The target was a head-tail joining protein from an unclassified Caudoviricetes virus.

Target sequence: MISIWLNRYRTGKLVRNYVKIHHLPRIGEELLMTDQRYRITDIVHEAVDDVGTWNTHIVVTDLGRPEW

Starting nanobody, numbered sequentially along the chain: QVQLVESGGGPVEAGGSLRLSCAASGRTSSILVMAWFRQAPGKEREFLSVLLWDTGSASIADSVKGRFTMSRDPAKITVYLQMNGLKPEDTAVYYCAASTELQDEDDGIYLLNADWGQGTQVTVSS

Here is the predicted structure of the unmutated complex.
């Protein structure tokens, strides 16, 4: 399990969620959370100190509700 | 489920300092964030600080920035709120929270599926 920041825009406003996920997904993959679909468009690793502490940001585009 | 016990509150003179503690027990392996909030009588609960458990990184609300500092002791599964330069306006019940998800939006910080402590009273006299 890894901790990440999920970044998405809703009505032009940035919304970020700090969550644990099983593994780091790749750009172009789809993330399904509850009843929402997302496309992963960017992965950004941000150094927050000089001793190897990093925040990982996953940027997504909202694809709407699942068709099923 | 996580149980949280706050301590360290009490009366203090304006300009004084207090350190609040919040010890977590129970299913603590699920904790992703821990946070401090406060609620003054007749007011809505106010966000003060959040700490990301995996990194130890903390953010402080602008209203108390420079006066309040959040920290942790991972061995004790405990977070602290160091409060300096206390003012009568800081009088409130201070709550600790633990959560599995944090949501950060333009209008605030929200803890999802949070467990809350019972609170500890801080009273700042003039």
């Amino acid at each position: 399990m890894i901790s990440i920041w999920l970044n998405r825009y809703r009505t032009g406003k940035l919304v970020r969620n700090y969550v644990k996920i099983h593994h780091l997904p790749r750009i172009g993959e789809e993330l399904l959370m509850t009843d929402q679909r997302y496309r992963i468009t960017d992965i950004v690793h941000e150094a927050v100190d000089d001793v190897g502490t990093w925040n990982t940001h996953i940027v997504v585009t909202d694809l709407g509700r699942p068709e099923w | 489920q996580v149980q949280l016990v706050e301590s360290g509150g009490g009366p203090v003179e304006a300009g004084g300092s207090l350190r609040l503690s919040c010890a977590a027990s129970g299913r603590t392996s699920s904790i992703l964030v821990m946070a401090w909030f406060r609620q003054a009588p007749g007011k809505e609960r106010e966000f003060l600080s959040v700490l990301l458990w995996d990194t130890g990184s903390a953010s402080i609300a602008d209203s108390v920035k420079g006066r309040f500092t959040m920290s942790r002791d991972p061995a004790k599964i405990t977070v602290y709120l160091q409060m300096n330069g206390l003012k009568p306006e800081d009088t409130a019940v201070y709550y600790c929270a633990a959560s599995t998800e944090l949501q950060d939006e333009d209008d605030g910080i929200y803890l999802l599926n949070a467990d809350w402590g019972q609170g500890t009273q801080v009273t700042v006299s003039s």

All structures and outcomes here were computed, with no affinity measurements behind them.

## Design 1: D104→V

The binder's D104, in CDR3, lay against target R16, forming a salt bridge and a backbone-to-backbone hydrogen bond. With valine there, the modelled interface improved, and the substitution was kept. V104 retained the backbone bond and met target W5. Nonpolar contact with that ring probably outweighed the lost salt bridge, although binder D54 also lost its bridge to target K20, and binder L102 its packing against target Y18.

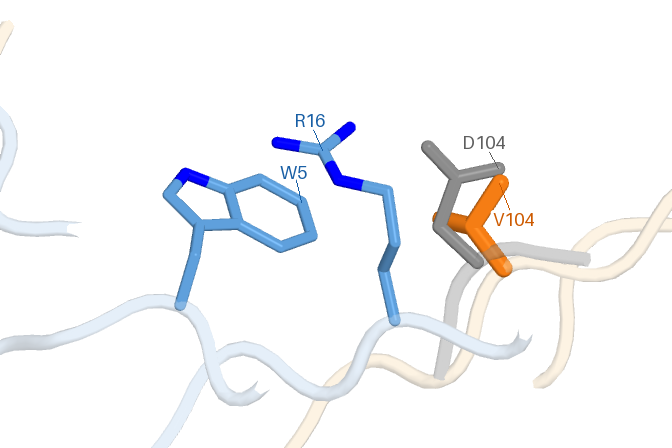
D104→V near W5 and R16, with the old side chain gray, the new one orange and target residues blue. In every panel, a dashed line is a polar contact in that particular model; some don't hold up in repeat predictions, and the text doesn't count them.

## Design 2: Q103→Y

Q103, in CDR3, touched target V15 and N17 and hydrogen-bonded to the latter. Tyrosine was inferior by the score and was dropped. It touched only V15, which binder E105 no longer reached. The ring apparently could not replace an amide suited to pairing with asparagine.

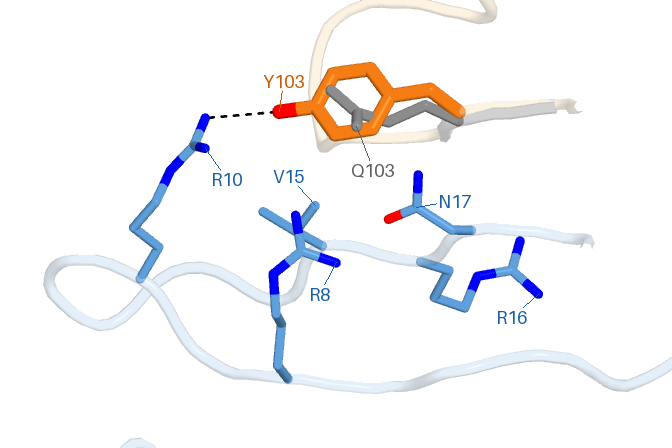
Q103→Y beside target R8, R10, V15, R16 and N17.

## Design 3: L32→K

In CDR1, L32 rested against target Y18, V19 and K20. Lysine was expected to reduce affinity sharply, so leucine stayed. The complex could not be modelled with confidence, leaving no contacts to interpret, but a positive charge beside K20 and a largely nonpolar patch was a plausible cause.

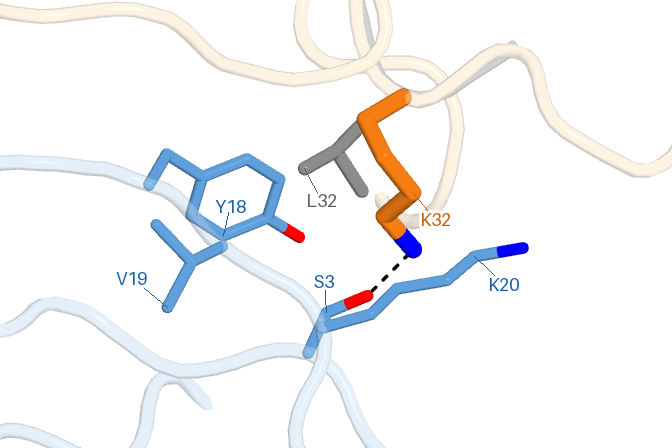
L32→K with target S3, Y18, V19 and K20.

## Design 4: S29→G

S29, also in CDR1, only grazed target K20. Glycine left the score about level and was not adopted. It made no lasting target contact, suggesting that the serine had contributed little.

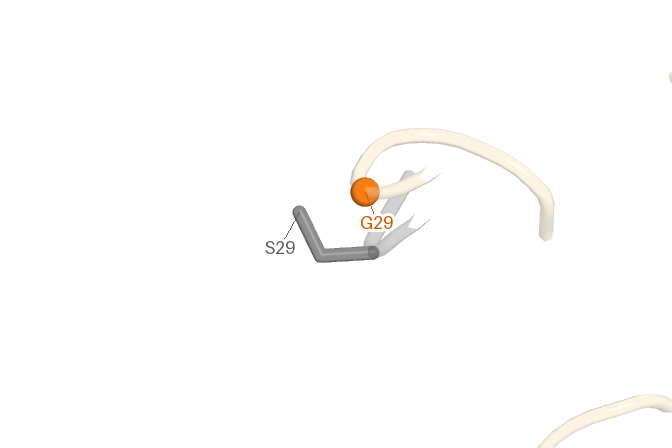
S29→G, with no target residue near enough to draw.

## Design 5: V104→W and E105→N

In CDR3, V104 touched target W5 and bonded to the R16 backbone, while E105 lay against target V15. The modelled interface deteriorated, and both substitutions were discarded. The new residues kept those contacts, but binder Q103 lost its hydrogen bond to target N17. The bulky tryptophan may have shifted the loop, though its effect could not be separated from the asparagine's.

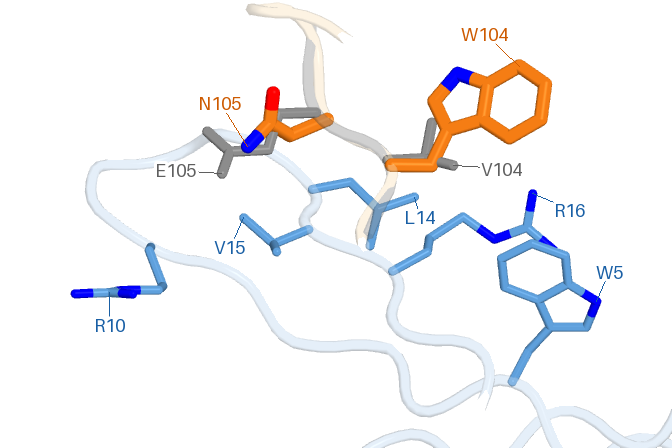
V104→W and E105→N near target W5, R10, L14, V15 and R16.

## Design 6: D54→E and E105→D

D54, in CDR2, hydrogen-bonded to target S3, and E105 touched target V15. Predicted affinity was essentially unchanged, and the best design so far stood. Both contacts survived, so these sites seemed to tolerate acids of a different length, at least together.

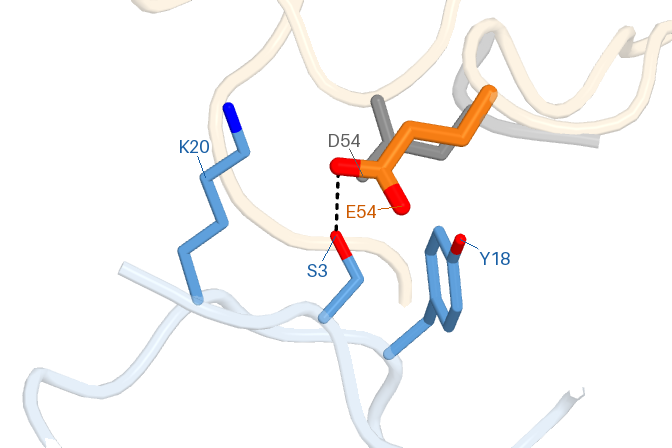
D54→E beside target S3, Y18 and K20.

## Design 7: T55→I

The binder's T55, in CDR2, leaned on target T53. Isoleucine was superior by the score and joined V104 in the best design so far. It touched both T53 and the target's N55, and binder D54 regained its salt bridge to target K20. Isoleucine preserves threonine's branching while adding nonpolar surface, which may have seated the loop more snugly.

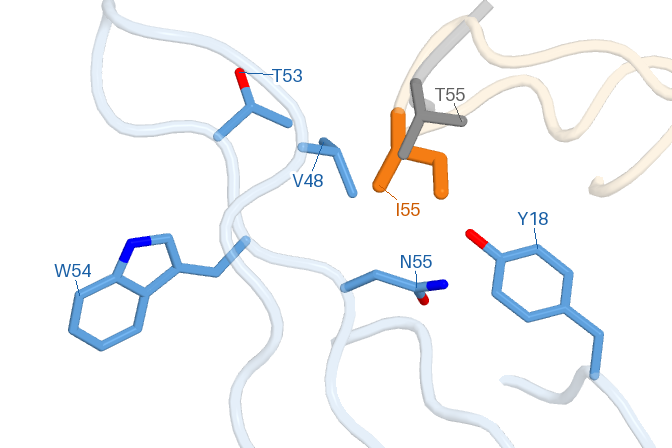
T55→I among target Y18, V48, T53, W54 and N55.

## Design 8: Q103→Y with I55 in place

Q103 still contacted target V15 and N17, with a hydrogen bond to N17. Tyrosine in this background was expected to reduce affinity and was set aside. It touched both residues, and binder I55 reached target V48, but the hydrogen bond was gone. Contact alone apparently did not make up for it.

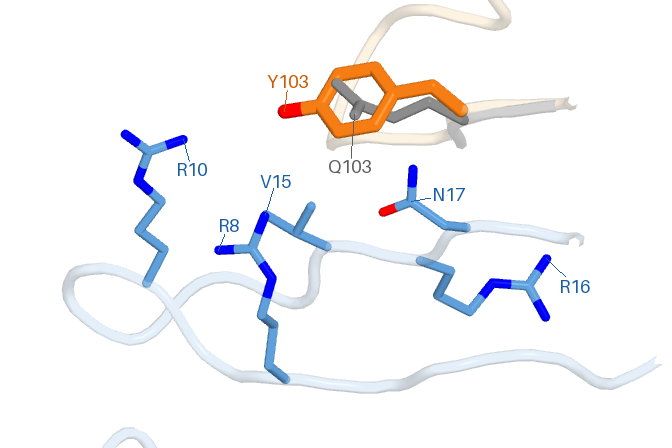
Q103→Y with target R8, R10, V15, R16 and N17.

## Design 9: S29→D and Q103→Y

S29 brushed target K20, while Q103 held its contacts with target V15 and N17. The pair proved inferior by the score and was not kept. D29 remained at the fringe of K20, Y103 touched only V15, and binder I55 again reached target V48. Given the results with tyrosine alone, the missing bond to N17 was the likelier cause.

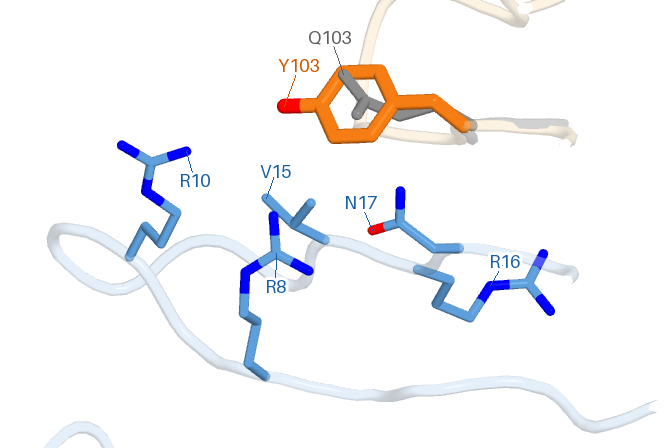
Q103→Y near target R8, R10, V15, R16 and N17.

## Design 10: L102→F

L102, in CDR3, touched target W5 and shared a backbone hydrogen bond with target Y18. With phenylalanine the modelled interface deteriorated markedly, so leucine remained. F102 kept both interactions and added packing against Y18, so the contacts did not explain the loss. A rigid ring may have fitted poorly beside those aromatic residues.

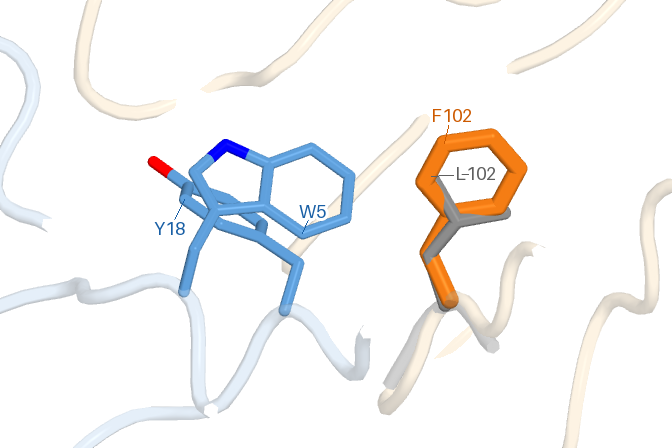
L102→F beside target W5 and Y18.

## Design 11: D106→Y

Further along CDR3, D106 skimmed target K13 and L14. Tyrosine made no appreciable difference to the score and was not carried forward. It settled against K13, but this peripheral contact seemed to be worth little.

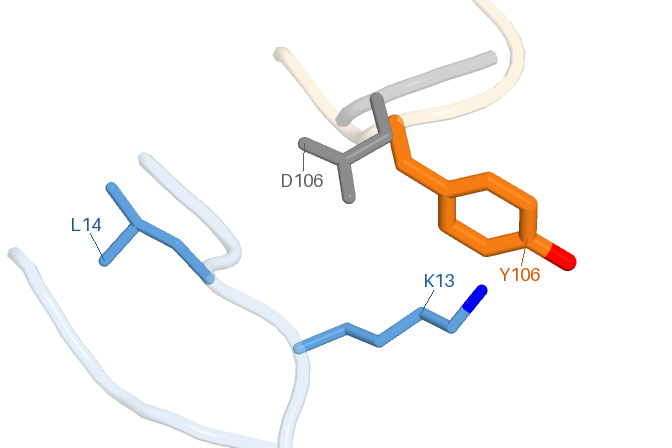
D106→Y near target K13 and L14.

## Design 12: V33→Y

V33, in CDR1, sat against target Y18. The tyrosine design was far inferior by the score and was discarded. No reliable binding arrangement emerged, so any explanation was tentative, but there may have been too little room for another ring beside Y18.

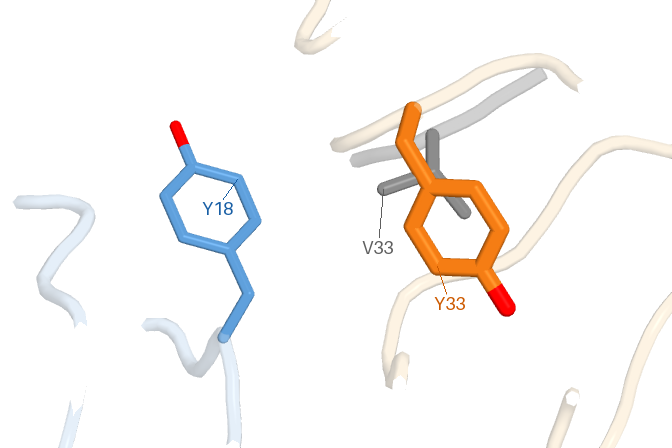
V33→Y next to target Y18.

## Design 13: S30→P and L32→A

In CDR1, S30 had no persistent target contact, whereas L32 spanned target Y18, V19 and K20. Together the substitutions were expected to enhance affinity, and both entered the best design so far. P30 met target M1 and K20, while A32 touched only Y18. In CDR3, Q103 gained a hydrogen bond to target R8 and E101 came to rest against target N17, though L102 lost contact with target W5. Proline may have stiffened CDR1 while alanine made room for it to settle, but neither was tested alone.

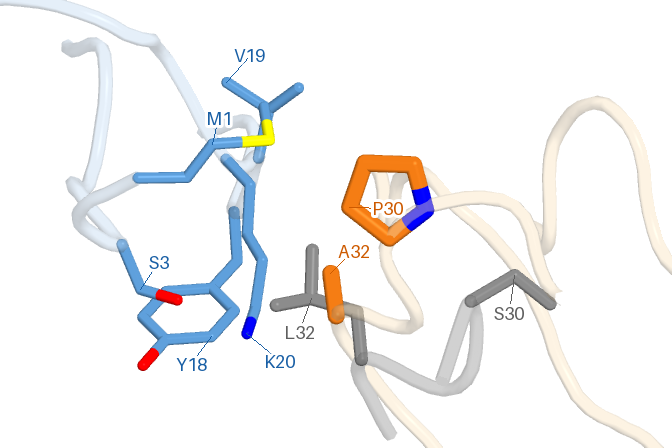
S30→P and L32→A with target M1, S3, Y18, V19 and K20.

## Design 14: S29→D and G108→D

Neither S29 in CDR1 nor G108 in CDR3 now touched the target consistently. With aspartate at both, the modelled interface was about as good as before, and neither was retained. D29 formed a hydrogen bond involving backbone with target K20, while D108 stayed out of contact. The new bond may have been too exposed to water to add much.

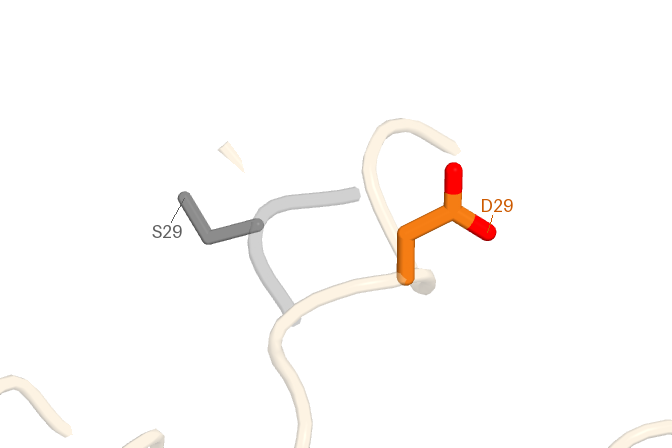
S29→D, with the old binder laid onto the new pose and no target residue close enough to draw.

## Design 15: T100→F and E101→N

In CDR3, T100 lightly touched target Y18, V19 and K20, while E101 contacted target N17 and V19 and hydrogen-bonded to N17. The score hardly moved, and the best design so far stood. F100 remained marginal, and N101 kept the hydrogen bond and the V19 contact but no longer packed against N17. Hydrogen bonding at 101 therefore seemed to matter more than charge.

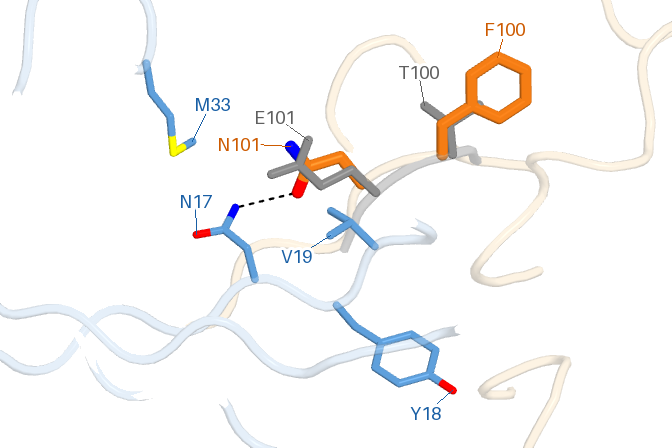
T100→F and E101→N near target N17, Y18, V19 and M33.

## Design 16: L52→P and L112→P

L52, in CDR2, lay against target W5 and Y18, and L112, in CDR3, just reached target N17. The prolines were expected to reduce affinity, and both leucines stayed. P52 touched only Y18, P112 made no stable contact, and binder D54 lost its salt bridge to target K20. Lost coverage of W5 and a distorted CDR2 were plausible causes, though P112 may have contributed.

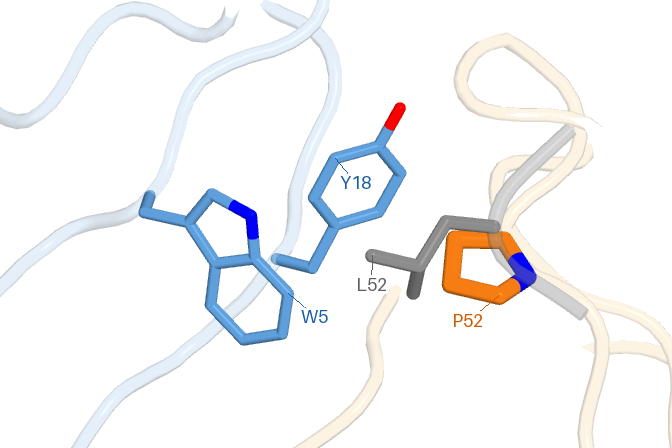
L52→P beside target W5 and Y18.

## What the target wants

Design 13 was the best overall, carrying S30→P, L32→A, T55→I and D104→V. It was far superior to the start by the score, although its interface was predicted with only moderate confidence.

Final sequence: QVQLVESGGGPVEAGGSLRLSCAASGRTSPIAVMAWFRQAPGKEREFLSVLLWDIGSASIADSVKGRFTMSRDPAKITVYLQMNGLKPEDTAVYYCAASTELQVEDDGIYLLNADWGQGTQVTVSS

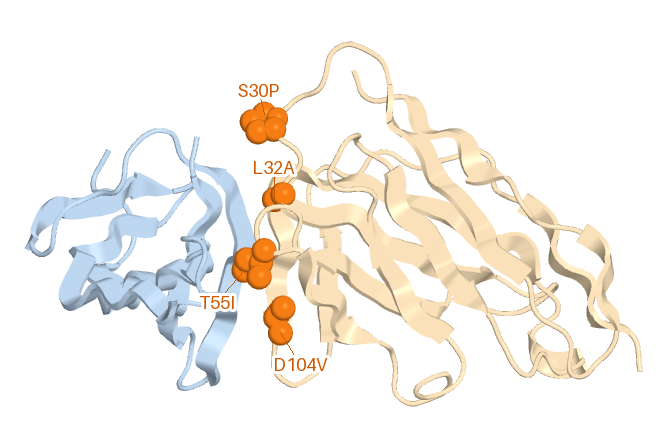
The final complex, with the target pale blue, the binder pale orange and side chains that differ from the start as orange spheres.

The predictions favored a binder whose CDR3 backbone paired with the target strand, through L102 to Y18 and V104 to R16. Around target W5 and Y18 they favored small to medium aliphatic side chains: the binder's A32, V33, L52, I55, L102 and V104. Binder I55 also reached target N55, and P30, introduced together with A32, covered target M1 and K20.

The preferred polar contacts came from glutamine at binder position 103, bonding to target R8 and N17; a hydrogen-bonding side chain at 101, also for N17; and an acid at 54, for S3 and K20. Changes at 29, 100, 106 and 108 brought no evident gain.

The predictions argued most strongly against lysine at binder position 32, tyrosine at 33 and phenylalanine at 102, and consistently against tyrosine at 103. The pairings of W104 with N105 and P52 with P112 were also disfavored.